Designing a nanobody against a Methanosarcina PRC-barrel protein

The nanobody covers a surface of strands, adjoining loops and a small stretch of helix on its target, a PRC-barrel domain-containing protein from Methanosarcina. All structures here are computer models, and all binding effects are predicted from them rather than measured.

Target sequence: MSKEFAKNLFNKQVMATDGTEIGTLSNVVVEIKGGNIIDMVVAPNVNLDTSRYRKADNFILIPFDSVSAIKDYIIIDKMKAKTS

Starting nanobody: QVQLQESGGGLVQAGGSLRLSCTTSGFTSSIGAISWFRQAPGEEREFVGAIKTKSGSTYYADSVKGRFTISRDNAKNTFYLQMNSLKTEDTAVYYCAAGKPFAGGNIDIYMLDYWGQGTQVTVSS

Computed backbone of the complex, before any changes:
């Protein structure tokens, strides 16, 4: 089993549409009955101002609805991410 | 400390069946759900289904309803994903994850703290 494969699945970088580096995807918060992802649990970059984000321990919570694209990076709309 | 390991993956013909296992260790009463996800190359991780560990209630993504069944062997702390009528689009790495309730007492919202390393399922035409 490849370590790199497992890391790539959960270690995607999260960026805003404006190019801001947000952090690294660590986990997801899921509604179980429909399997819907509600939030991403993101380890924020050290220099990110996290004051306008919801927090859990050392992570920020970014609503999945703020995702605009998933490619090599998870791309979010910062205005949607901060309002939840 | 909860640890999860998937097994039972492999190559199977379209229309065939395969049963995956999620073997757990360190399982505690704080774990409220076991979920299955899958990820094909170049795709995001997709929910497959889940089982509530207390009630035994099961839930499935629309893409697998009627074909996949989740069950538990309580004596061995093993969870199964029975996959029938397999299609080539079911080809993916399958992961099990264990969840604790998130935001206090809401039993329908889970943080998936523990993940297995995955098992490959390849469905040939």
């Amino acid at each position: 089993m490849s370590k790199e494969f497992a890391k790539n699945l959960f270690n995607k970088q999260v960026m805003a549409t404006d190019g801001t580096e947000i952090g690294t995807l660590s986990n997801v918060v899921v509604e179980i009955k429909g399997g819907n992802i509600i939030d991403m649990v993101v380890a924020p970059n050290v220099n990110l101002d996290t004051s306008r984000y919801r927090k859990a321990d050392n992570f920020i919570l970014i609503p999945f609805d703020s995702v605009s694209a998933i490619k090599d990076y998870i791309i979010i709309d910062k205005m949607k991410a901060k309002t939840s | 400390q909860v640890q999860l390991q998937e097994s039972g993956g492999g190559l199977v013909q379209a229309g065939g069946s395969l049963r995956l296992s999620c073997t757990t260790s360190g399982f505690t009463s704080s774990i409220g759900a076991i979920s299955w996800f899958r990820q094909a190359p170049g795709e995001e991780r997709e929910f497959v289904g889940a089982i509530k560990t207390k009630s035994g209630s099961t839930y499935y993504a629309d893409s697998v309803k009627g074909r996949f069944t989740i069950s538990r062997d309580n004596a061995k702390n093993t969870f199964y994903l029975q996959m029938n009528s397999l299609k080539t689009e079911d080809t993916a790495v399958y992961y099990c994850a264990a969840g604790k309730p998130f935001a206090g007492g809401n039993i329908d919202i889970y943080m998936l703290d523990y993940w297995g390393q995955g098992t490959q399922v390849t469905v040939s035409s």

Residues are numbered sequentially along each chain, not by an antibody scheme. Every edit is in the binder, and each variant is built from, and compared with, the best design so far.

Q: What does p.Ile109Tyr, in the CDR3 loop, do to the starting design?

A: It is expected to make a far stronger binder. The start has no reliable modelled placement, whereas the variant settles with Tyr109 against target Glu31 and Ile38. The ring plausibly spans a surface that the shorter isoleucine cannot cover. This edit is carried forward.

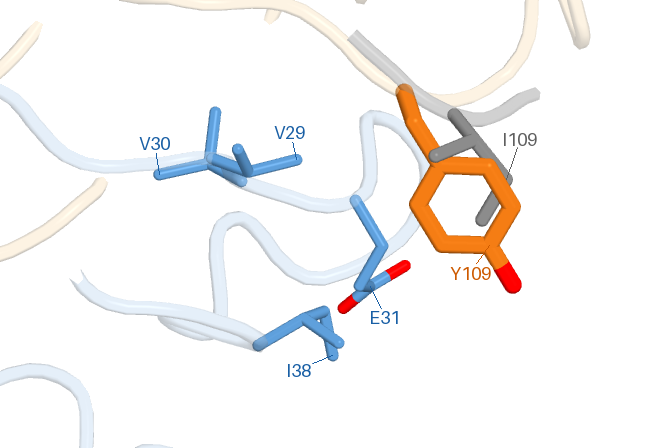
The p.Ile109Tyr site, with the old side chain gray, the new one orange, and target Val29, Val30, Glu31 and Ile38 blue. The close-ups each come from a single predicted structure, whose polar contacts are dashed; the text goes by what most predictions agree on, which may be fewer bonds.

Q: How does p.Ala50Met in CDR2 fare together with p.Asp108Tyr and p.Met111His in CDR3?

A: Predicted binding is far weaker. Beforehand, Ala50 rests against target Ile32, Asp108 makes a backbone-to-backbone hydrogen bond with that same residue, and Met111 lies against target Asn27. Afterwards, no convincing complex forms. Larger side chains may crowd target Ile32, but no single edit can be blamed, and all are dropped.

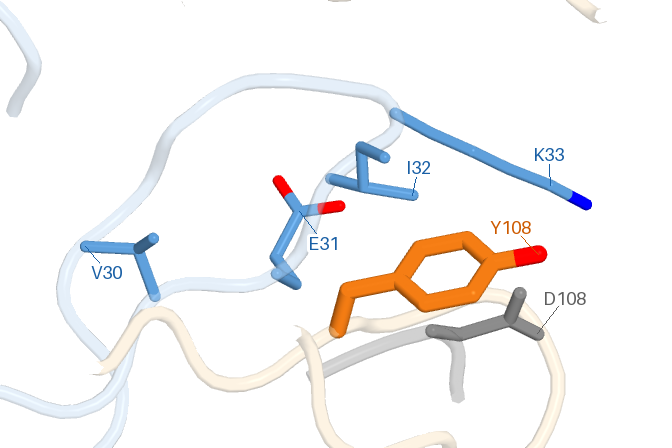
The p.Asp108Tyr edit, overlaid on the earlier pose beside target Val30, Glu31, Ile32 and Lys33.

Q: What about p.Tyr59Val in CDR2 with p.Asp108Ile and p.Tyr110Ile in CDR3?

A: This is a much poorer predicted binder and is discarded. Tyr59 normally contacts target Ile32 and Lys33. Tyr110 also touches target Ile32, and the binder backbone at 108 and 110 pairs with that of target Ile32 and Val30, respectively. The variant has no dependable placement. Lost aromatic packing is a possible cause, though the edits cannot be separated.

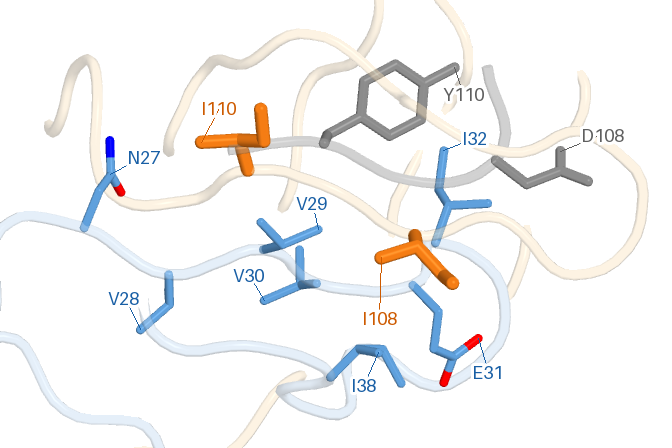
The p.Tyr110Ile and p.Asp108Ile edits, superimposed on the earlier pose near target Asn27 through Ile32 and Ile38.

Q: What follows from p.Tyr109Pro in CDR3?

A: It is expected to hurt greatly. The ring that lay against target Glu31 and Ile38 is gone, and the binder's position becomes uncertain. Proline may also distort the chain between binder residues 108 and 110, which both bond to the target backbone. Tyr109 stays.

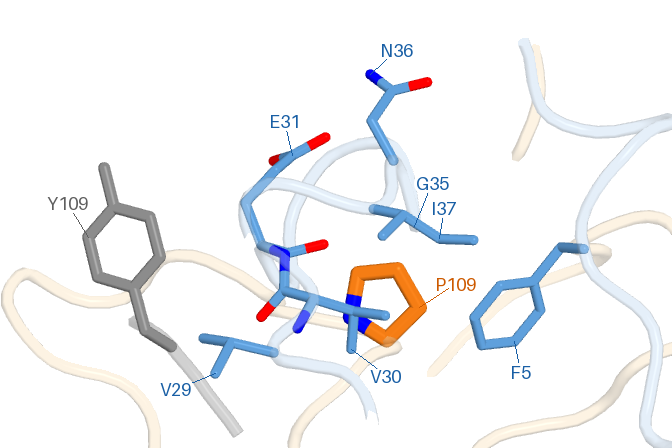
The p.Tyr109Pro edit, placed on the earlier pose near target Val29, Val30, Glu31 and Ile37.

Q: How does the bulkier side chain of p.Leu112Trp, in CDR3, compare?

A: Predicted binding is about the same. Tryptophan keeps the backbone hydrogen bond to target Asn27 but trades leucine's contacts with target Val28 and Val30 for target Ile32. The binder shifts, so its framework Arg45 reaches target Leu9, and its Phe47 leaves target Gly34 for Val30 and Ile32. Gains and losses appear to cancel, and Leu112 is retained.

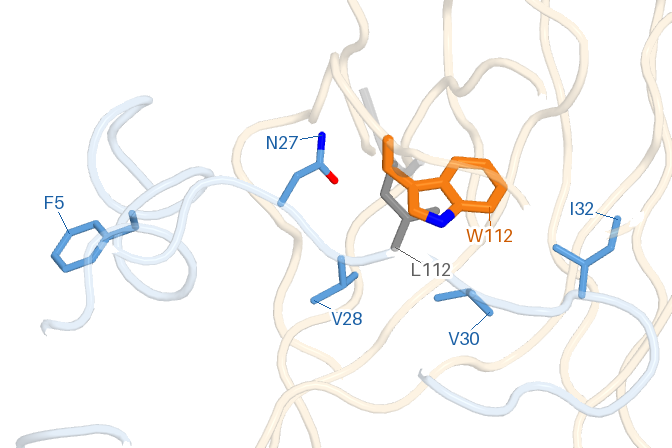
The p.Leu112Trp site with target Phe5, Asn27, Val28, Val30 and Ile32.

Q: What is the effect of p.Asp113Pro, near the end of CDR3?

A: Little change in binding is expected. Aspartate hydrogen-bonds to target Asn27, which proline only grazes, and binder Leu112 loses its contact with target Val28. These interactions may contribute little, perhaps because an exposed hydrogen bond competes with water. Asp113 remains.

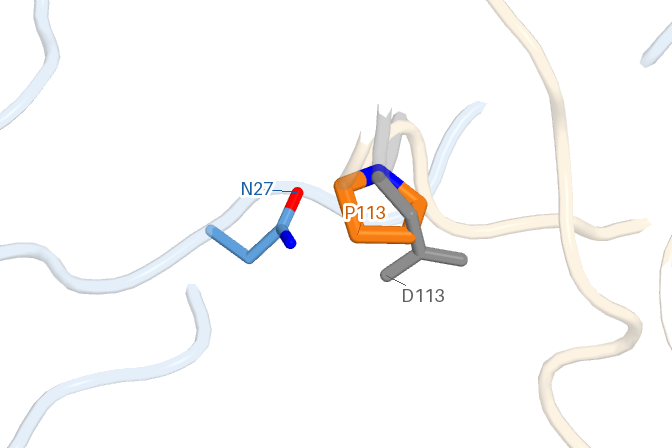
The p.Asp113Pro site beside target Asn27.

Q: What comes of adding a hydroxyl to CDR3 with p.Ala103Ser?

A: The variant is a comparable predicted binder. Neither alanine nor serine makes lasting contact with the target, so the hydroxyl presumably has no partner there. The edit is not kept.

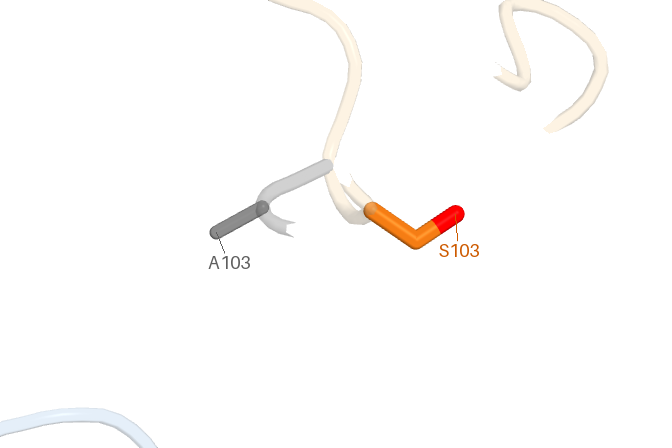
The p.Ala103Ser site, with no target residue near enough to be drawn.

Q: How does p.Tyr59Asp in CDR2 perform?

A: It is expected to be a weaker binder. Aspartate still touches target Lys33 and gains a hydrogen bond to the backbone of target Gly34, but it loses tyrosine's contact with target Ile32. The new polar bond apparently fails to repay the lost hydrophobic packing, so Tyr59 stays.

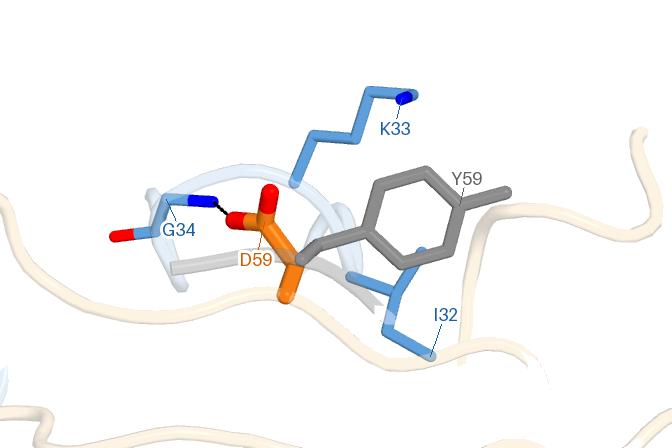
The p.Tyr59Asp site with target Ile32, Lys33 and Gly34.

Q: What happens when CDR3 takes p.Tyr109Trp, p.Met111Asn and p.Asp113Tyr at once?

A: Predicted binding is much weaker, and the set is rejected. The original residues contact target Glu31 and Ile38 through Tyr109, and target Asn27 through Met111 and Asp113. The variant cannot be placed reliably. Tryptophan may fit poorly where tyrosine sits, but either companion edit could also be responsible.

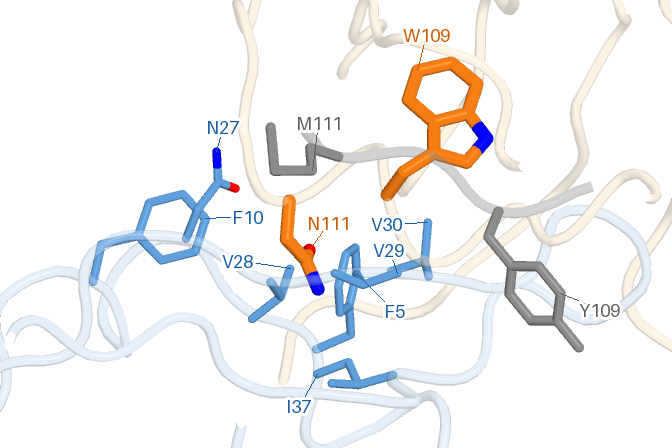
The p.Tyr109Trp and p.Met111Asn edits, overlaid on the earlier pose near target Phe5, Phe10, Asn27 through Val30, and Ile37.

Q: What does p.Ala50Ile in CDR2 do on its own?

A: It is expected to hurt severely. Alanine already touches target Ile32, and with isoleucine there is no well-defined binding position. The space probably suits only a small side chain, which would also fit the earlier variant containing Met50. Ala50 is retained.

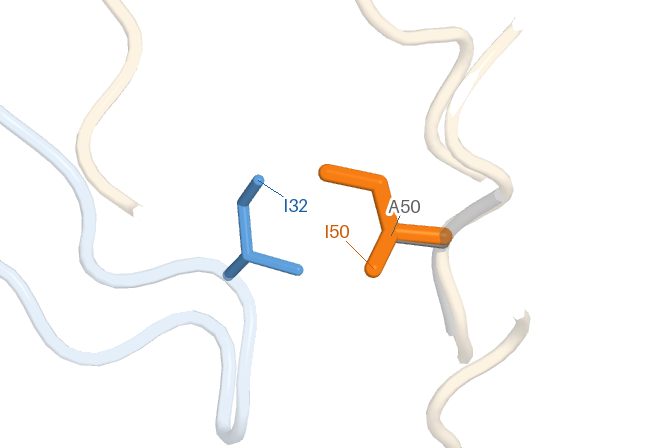
The p.Ala50Ile site next to target Ile32.

Q: How does p.Phe102Tyr in CDR3 turn out?

A: Predicted binding is essentially unchanged. Either ring lies against target Val29 and Leu61, suggesting that this hydrophobic patch accepts the added hydroxyl without rewarding it. Phe102 remains.

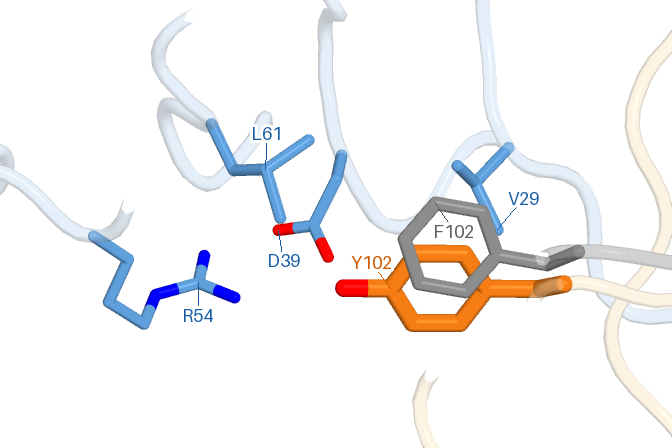
The p.Phe102Tyr site with target Val29, Asp39, Arg54 and Leu61.

Q: And the more polar p.Met111Gln in CDR3?

A: It is expected to bind about equally well. Methionine rests against target Asn27, while glutamine only brushes target Asn27 and Val28. Methionine's contact therefore seems to be worth little. The best design so far stands.

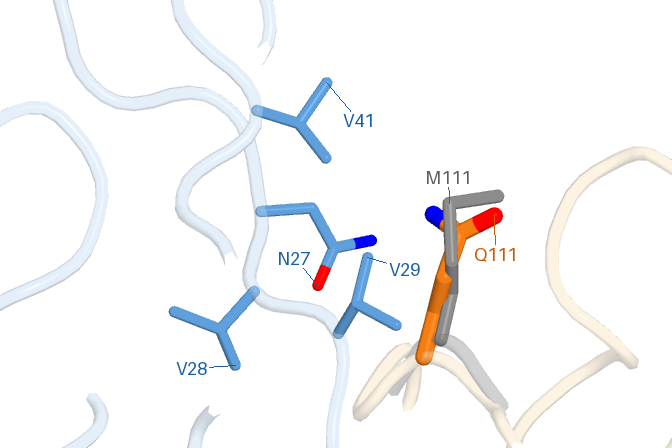
The p.Met111Gln site with target Asn27, Val28, Val29 and Val41.

Q: What results from combining p.Tyr59Asp in CDR2 with p.Asp108Tyr and p.Met111Ile in CDR3?

A: The result is a far poorer predicted binder, which is set aside. The replaced residues engage target Ile32, Lys33 and Asn27, and the variant yields no trustworthy complex. Asp59 alone costs less, so the other edits probably add to the damage. Tyr108 has now appeared in two such combinations, making it suspect without isolating it.

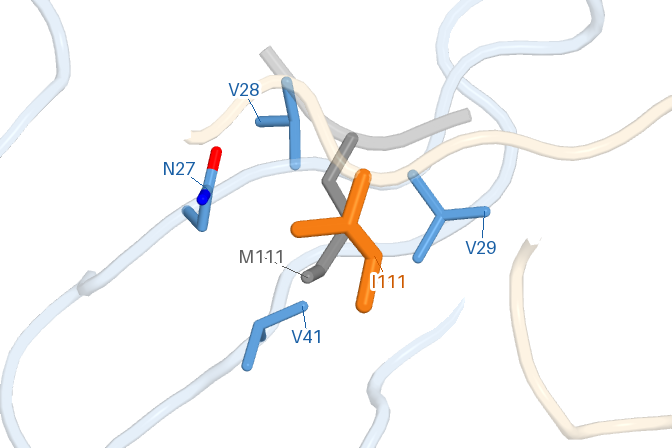
The p.Met111Ile site with target Asn27, Val28, Val29 and Val41.

Q: How does the design respond to p.Tyr110Asn in CDR3?

A: Predicted binding weakens sharply. Tyrosine contacts target Ile32 while its backbone bonds to target Val30, and the asparagine variant finds no clear placement. Asparagine could in principle make the same backbone bond, so the missing ring is the likelier cause, consistent with the earlier variant containing Ile110. Tyr110 stays.

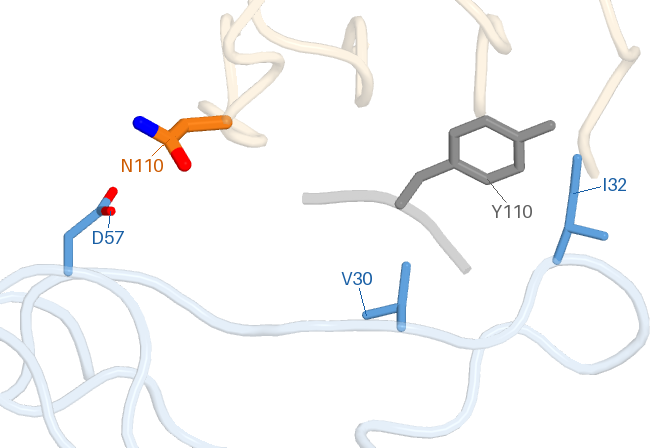
The p.Tyr110Asn edit, superimposed on the earlier pose with target Val30, Ile32 and Asp57.

Q: What does p.Met111Leu in CDR3 bring?

A: It is expected to help. Both side chains lie against target Asn27, so that contact does not explain the gain. Leucine is less flexible than methionine or glutamine and may hold a fitting shape more readily. This variant becomes the best design so far.

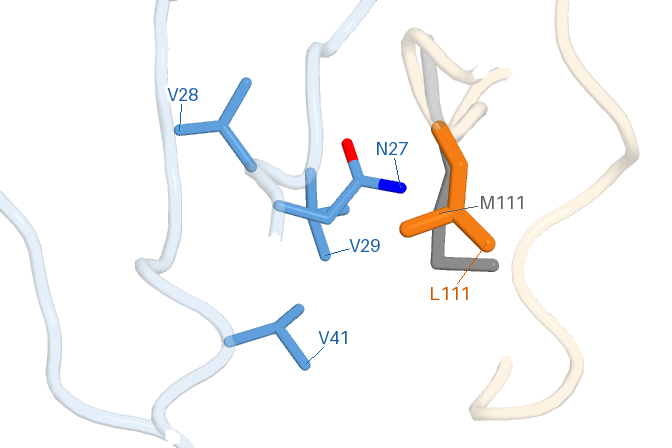
The p.Met111Leu site with target Asn27, Val28, Val29 and Val41.

Q: How do p.Ser35Thr in CDR1, p.Tyr59Phe in CDR2 and p.Asp108Asn in CDR3 fare together?

A: They give a better predicted binder, and all are kept. Thr35 lightly touches target Ile32, where serine had no persistent contact. Phe59 preserves the ring's packing against target Ile32 and Lys33. Asn108 keeps the backbone bond to target Ile32 and rests against target Glu31, giving up the salt bridge that Asp108 makes with target Lys33 in the preceding design. Binder Phe47 also gains contact with target Ile32. Fuller enclosure of that isoleucine, or less negative charge near target Glu31, could explain the gain, but no edit can be credited individually.

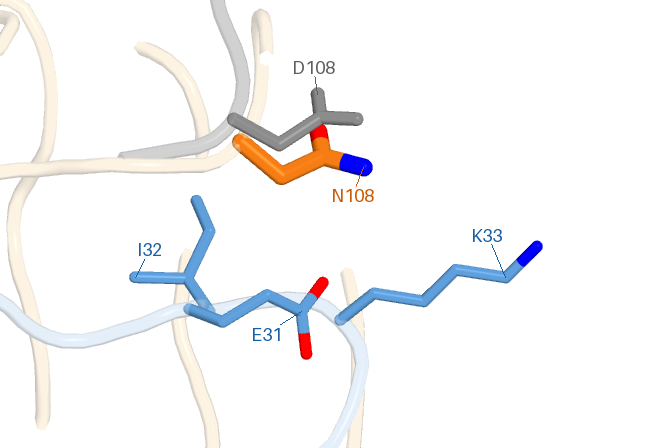
The p.Asp108Asn site with target Glu31, Ile32 and Lys33.

The best design overall carries p.Ser35Thr, p.Tyr59Phe, p.Asp108Asn, p.Ile109Tyr and p.Met111Leu. It is expected to be a far stronger binder than the start, although its modelled interface carries only moderate confidence.

Final nanobody: QVQLQESGGGLVQAGGSLRLSCTTSGFTSSIGAITWFRQAPGEEREFVGAIKTKSGSTFYADSVKGRFTISRDNAKNTFYLQMNSLKTEDTAVYYCAAGKPFAGGNINYYLLDYWGQGTQVTVSS

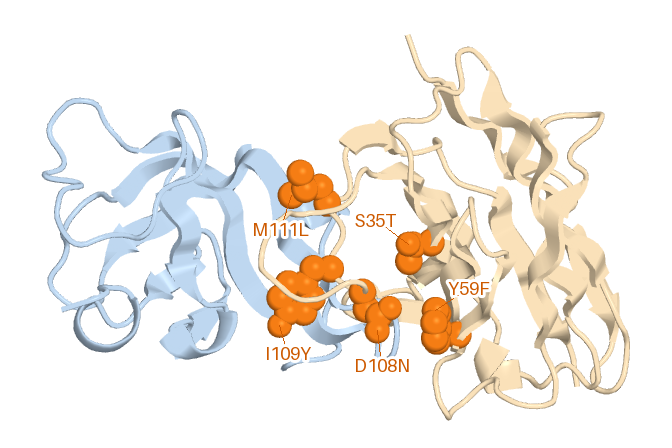
The whole final complex, with the target pale blue, the binder pale orange, and side chains that differ from the start as orange spheres.

For this target, the predictions favor a CDR3 that runs along the strand from target Asn27 to the loop at Ile32, attached by backbone hydrogen bonds from binder positions 108, 110 and 112. They favor tyrosine at binder position 109, over target Val29, Glu31 and Ile38, and leucine at 111, against target Asn27. Around target Ile32, they favor a small residue at binder position 50 and aromatic rings at 59 and 110, joined by framework Phe47. Binder Thr35, Phe59 and Asn108 are supported as a set. Either phenylalanine or tyrosine at binder position 102 covers target Val29 and Leu61, and binder positions 103, 112 and 113 tolerate the single edits tried.

The predictions argue against bulk at binder position 50, proline at 109, and small polar replacements for the rings at 59 and 110. Large hydrophobic residues at 108 also look unfavorable, though that evidence comes only from combined edits.